# A nanobody against a bacterial dTTP/UTP pyrophosphatase

The target, a bacterial dTTP/UTP pyrophosphatase: MRIILASKSPRRIELLRSLGLDIEICPADVDENIDEVTEKPHEAVTLLASRKAQAIAQKLCDPAALIIAADTLVYKDKTLLGKPRDEDEAFSMLRALSGDQHSVYTGICVAYGGKFAKKAVETAVFFRNLSDDEIENYVKSGEPMDKAGAYGIQGRACLFVKGIEGDYFNVVGLPLTELFEMIKESFGISYDQMI

The starting nanobody: EVQLVESGGGLVQPGGSLRLSCAASGFSISSYNMAWFRQAPGKEREFVAESNVYGVTTYGASVVGRFTMSRDDSKNTVYLQMNSLRAEDTAVYYCAAVQYGTDWEFADYWGQGTLVTVSS

The site centres on a target strand running from Lys115 to Lys119, preceded by Gly114 in a loop. Neighbouring helices supply Gln54, Met182, Ser186 and the acidic Glu178, Glu181 and Glu185.

The nanobody lays its CDR2 along this strand, with Thr57 and Tyr59 making backbone-to-backbone hydrogen bonds to target Lys118 and Phe116, respectively. Its framework adds contacts through Phe47, Ala61 and Val64. Numbering is sequential along each chain and follows no antibody scheme.

All structures and binding changes here are a computational model's predictions, not laboratory observations. Each step makes a mutation in the running best and is judged against it.

## CDR2 along the target strand

What does valine in place of the nanobody's Thr58 do?

Result: By the model, the design is far more likely to bind, and it becomes the running best. Both side chains rest against target Lys115 and Ala117. Valine has nearly the same shape as threonine but carries a methyl instead of a hydroxyl, which probably suits the nonpolar surface offered by alanine and the lysine's carbon chain.

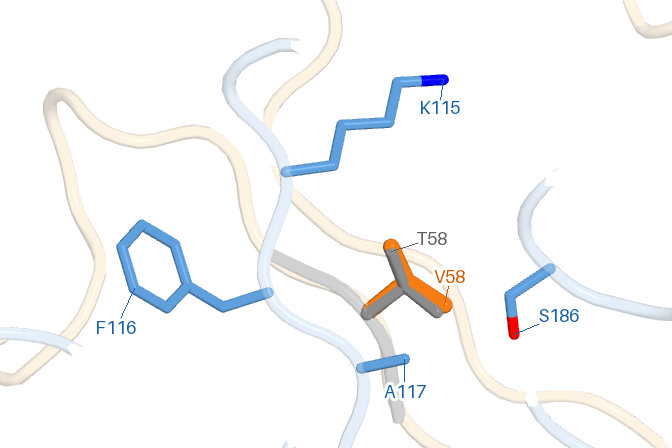
Valine (orange) in place of Thr58 (gray), with target Lys115, Phe116, Ala117 and Ser186 in blue. Here and below, any dashes link polar atoms that lie close in one sampled model; the discussion ignores those that don't recur across predictions.

Next door, how does methionine in place of Tyr59 fare?

Result: Predicted binding becomes far less likely, so tyrosine stays. The backbone bond to target Phe116 survives, but position 59 no longer leans on target Lys118, which binder Thr57 now touches. A flexible chain may be a poor substitute for a flat ring lying against the lysine.

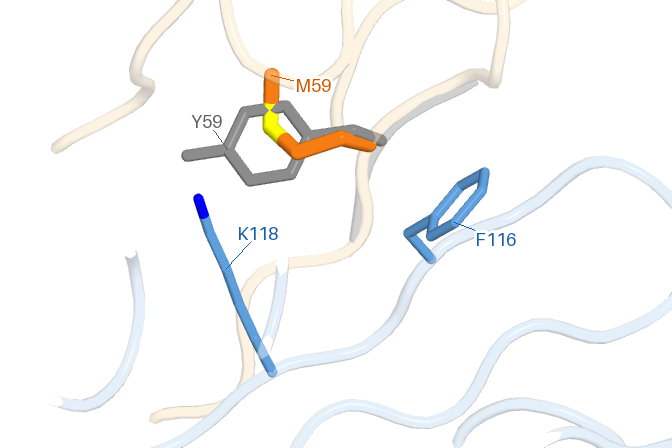
Methionine in place of Tyr59, beside target Phe116 and Lys118.

What happens with alanine in place of Thr57?

Result: The model makes this variant far less likely to bind, and it is dropped. The backbone bond to target Lys118 disappears, leaving alanine only grazing the target as the nanobody shifts. Binder Tyr54 loses its bond to target Lys119, while binder Val56 slides from target Lys119 and Met182 to Glu185 and Ser186. A new salt bridge from binder Glu50 to target Lys115 does not compensate. So small a side chain may fail to hold this stretch in position.

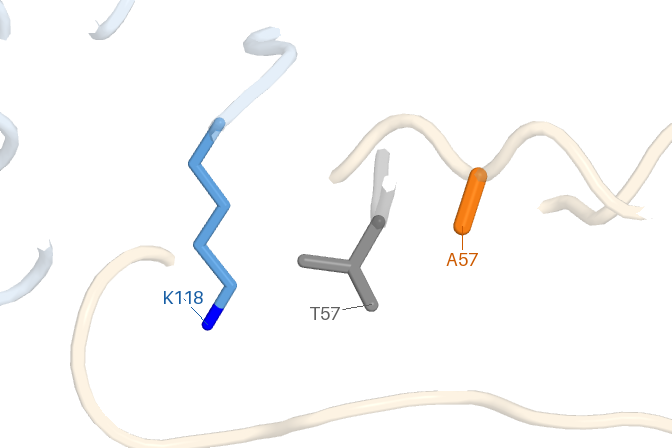
Alanine in place of Thr57, with target Lys118.

How about glycine in place of Tyr59?

Result: This design is computed to be far less likely to bind, and the running best stands. The model cannot place it reliably on the target, so its contacts are unknown. Glycine removes the ring that met target Lys118 and may also loosen the backbone that paired with target Phe116.

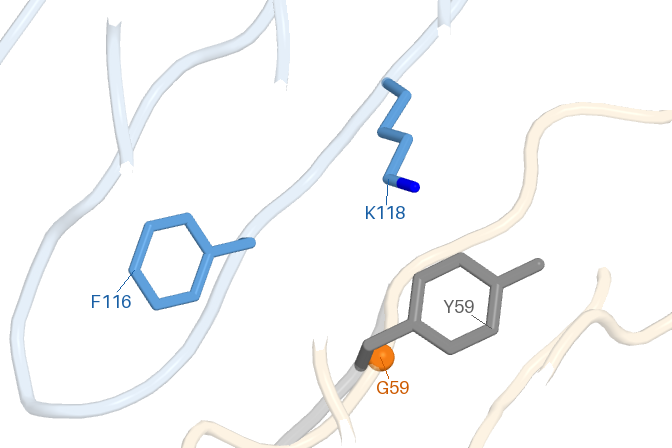
Glycine in place of Tyr59, laid onto the earlier design's pose beside target Phe116 and Lys118.

And alanine in place of Tyr59?

Result: Binding is again far less likely by the model, and Tyr59 remains. Alanine keeps the backbone bond to target Phe116 but gives up the packing against target Lys118. Backbone pairing alone therefore seems insufficient here.

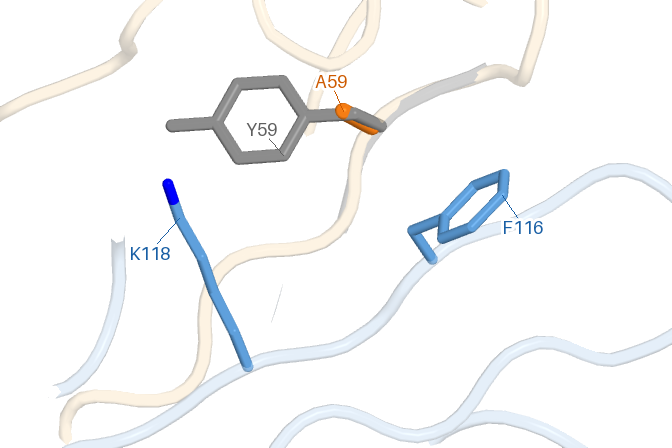
Alanine in place of Tyr59, next to target Phe116 and Lys118.

## CDR3 and the acidic helix

What comes of phenylalanine in place of the nanobody's Tyr100?

Result: The predicted likelihood of binding is essentially unchanged, and the mutation is not kept. In the running best, Tyr100 touches target Glu185 and hydrogen-bonds to it. Phenylalanine lacks the hydroxyl and makes no lasting target contact, which suggests that the interaction is worth little overall.

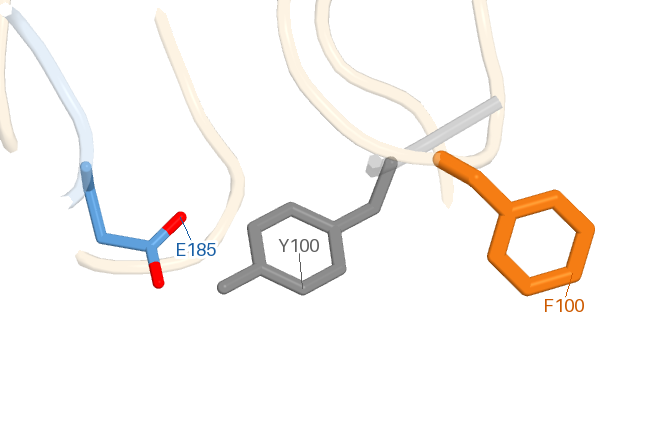
Phenylalanine in place of Tyr100, with target Glu185.

What about isoleucine in place of Tyr100?

Result: The model finds the design more likely to bind, so Ile100 joins Val58 in the running best. Like phenylalanine, isoleucine loses the hold on target Glu185 and finds no stable replacement. The contacts do not explain the gain.

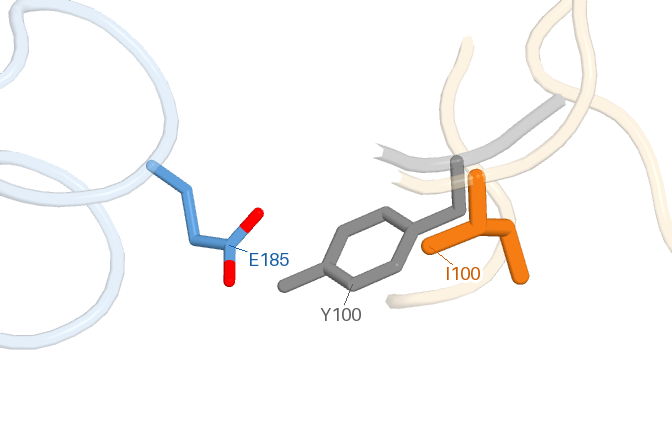
Isoleucine in place of Tyr100, with target Glu185.

## CDR2 between strand and helix

How does the nanobody respond to aspartate in place of Thr57?

Result: It is less likely to bind, by the model, and threonine is retained. The backbone bond to target Lys118 persists, but no salt bridge forms despite the opposite charges. The contacts show no clear cause, though aspartate's general dislike of extended strands may contribute.

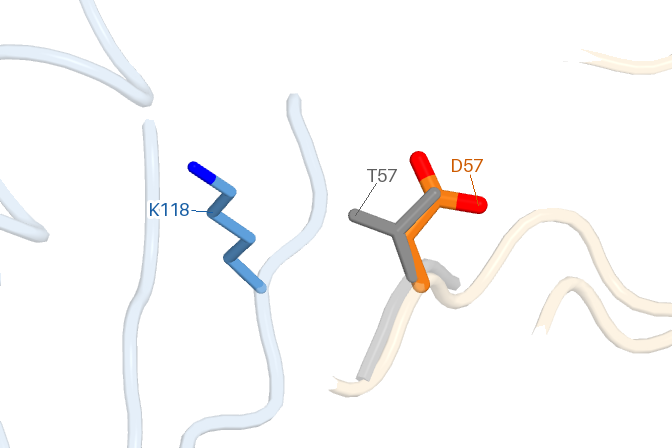
Aspartate in place of Thr57, alongside target Lys118.

What follows from methionine in place of Val56?

Result: The variant is predicted to be far less likely to bind and is set aside. Valine sits against target Lys119 on the strand and Met182 on the helix. Methionine keeps the Met182 contact but trades Lys119 for target Glu181, so a compact side chain may bridge strand and helix better.

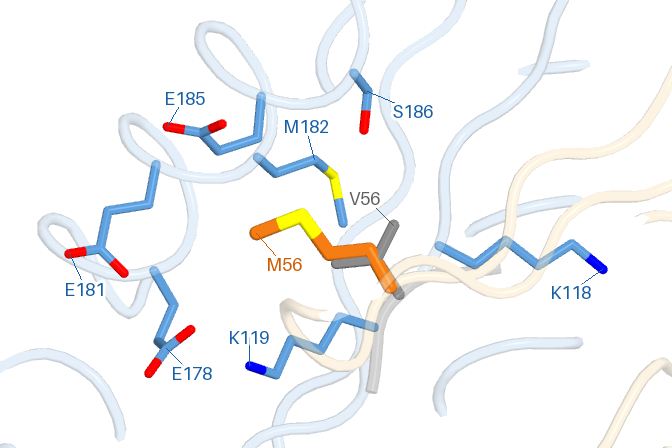
Methionine in place of Val56, among target residues including Lys119, Glu181 and Met182.

What does arginine in place of Tyr54 change?

Result: Binding becomes more likely in the model, and Arg54 is carried forward. The backbone hydrogen bond to target Lys119 remains, and arginine adds salt bridges to target Glu178, Glu181 and Glu185. Binder Asn52 also gains a hydrogen bond to that same Glu185. Attraction to the acidic helix plausibly outweighs the cost of bringing a positive charge near Lys119.

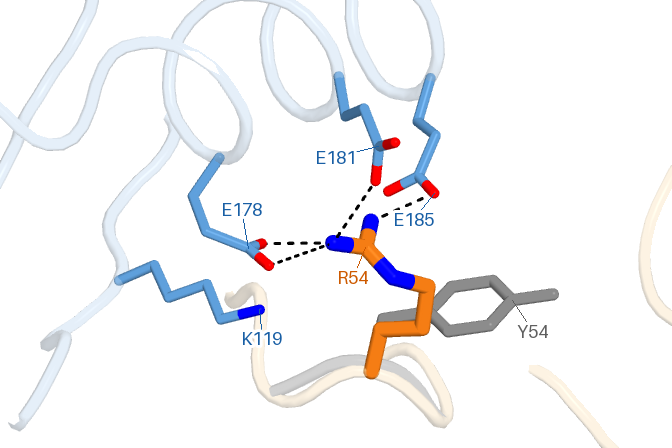
Arginine in place of Tyr54, with target Lys119, Glu178, Glu181 and Glu185.

How does tryptophan in place of Thr57 compare?

Result: The model rates it about as likely to bind as the running best, which keeps threonine. Tryptophan preserves the backbone bond to target Lys118 and also lies against that residue. There seems to be room for bulk here, but little reward for it.

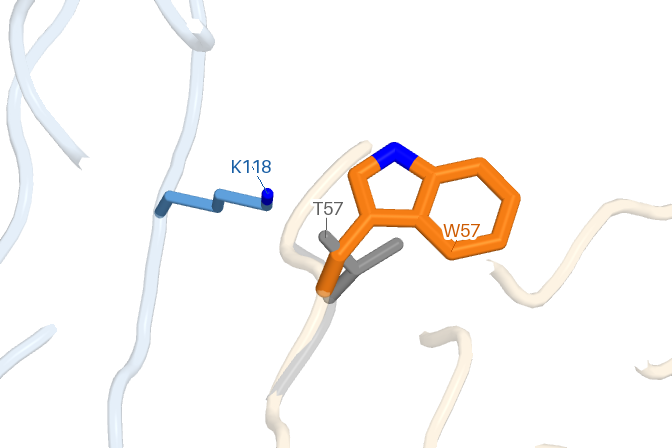
Tryptophan in place of Thr57, beside target Lys118.

What is the effect of tyrosine in place of Val58?

Result: Modelled binding is far less likely, so valine stays. Tyrosine still meets target Lys115 and Ala117, and reaches target Ser186 with a hydrogen bond. However, binder Phe47 leaves target Lys115, binder Val56 leaves target Lys119, and binder Ala61 loses its backbone bond to target Gly114.

Elsewhere, binder Val64 gains a backbone bond to target Gln54, binder Thr68 touches target Glu43, and binder Arg19 approaches the like-charged target Lys40. The large ring appears to fit only by disturbing the surrounding interface.

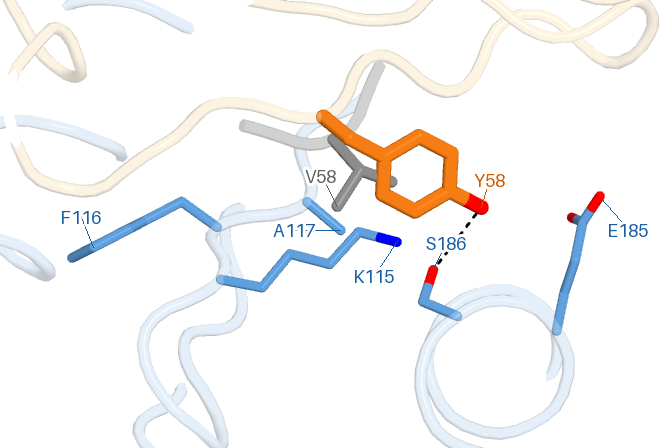
Tyrosine in place of Val58, with target residues including Lys115, Ala117 and Ser186.

Where does leucine in place of Val56 lead?

Result: The design is less likely to bind, the model predicts, and Val56 is retained. Leucine keeps contact with target Met182 and picks up Glu185, but loses Lys119 just as methionine does. Being hydrophobic is apparently not enough at this position, where shape seems to matter too.

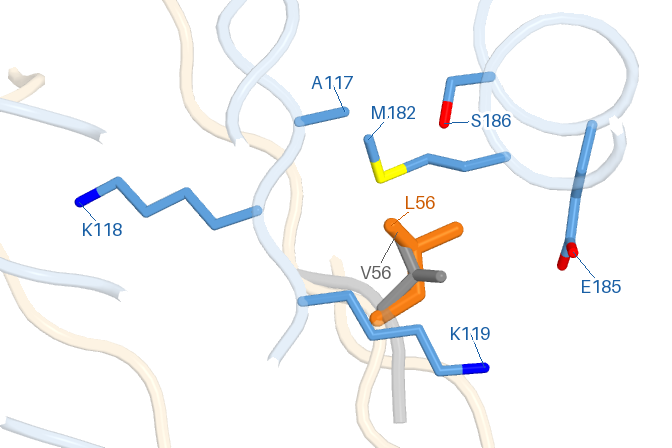
Leucine in place of Val56, near target residues including Lys119, Met182 and Glu185.

## Beside target Phe116 and Lys118

What happens with tryptophan in place of the nanobody's Tyr59?

Result: By the model, binding is less likely, and the mutation is dropped. Tryptophan retains both the backbone bond to target Phe116 and the packing against target Lys118. The contacts leave the loss unexplained, though the larger ring may fit less neatly.

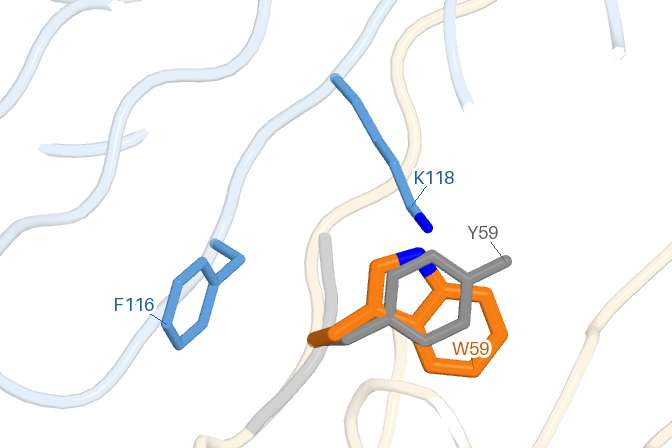
Tryptophan in place of Tyr59, with target Phe116 and Lys118.

And how does asparagine in place of Tyr59 fare?

Result: The model judges it less likely to bind, leaving the running best unchanged. The backbone bond to target Phe116 holds, while packing against target Lys118 gives way to hydrogen bonds from binder Asn59 and Thr57. These polar contacts seem to replace only part of what the ring provides.

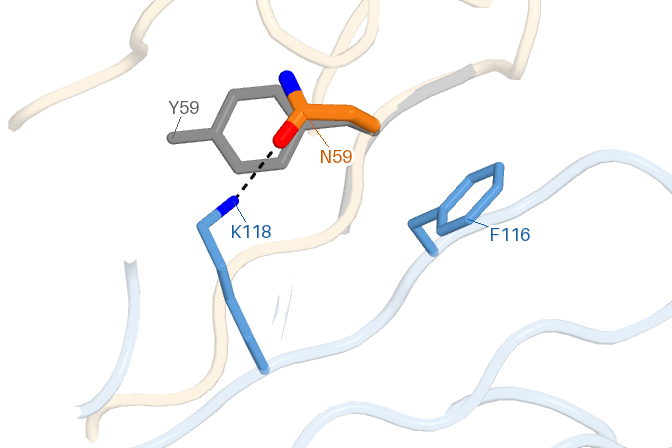
Asparagine in place of Tyr59, alongside target Phe116 and Lys118.

## The whole interface

The overall best design: EVQLVESGGGLVQPGGSLRLSCAASGFSISSYNMAWFRQAPGKEREFVAESNVRGVTVYGASVVGRFTMSRDDSKNTVYLQMNSLRAEDTAVYYCAAVQIGTDWEFADYWGQGTLVTVSS

It carries arginine in place of Tyr54, valine in place of Thr58 and isoleucine in place of Tyr100. By the model, it is far more likely to bind than the starting nanobody, and its interface is predicted with confidence.

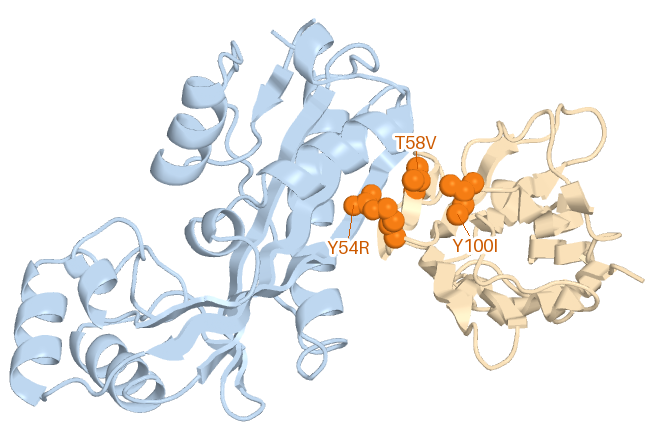
The final complex, with the target in pale blue, the nanobody in pale orange and the side chains that differ from the start as orange spheres.

The predictions favor a binder that pairs its backbone with target Lys118, Phe116 and Gly114 through positions 57, 59 and 61, flanked by framework Phe47 and Val64. They prefer compact, nonpolar valines at 56 and 58, tyrosine at 59 to lie against target Lys118, and arginine at 54 to meet the acidic helix. Position 57 accepts threonine or tryptophan, and position 100 does best with isoleucine among the residues tried, despite making no lasting contact.

The predictions argue against longer side chains at 56, a bulky ring at 58, and alanine or aspartate at 57. They also disfavor every tested replacement for Tyr59, especially those that give up its contact with target Lys118.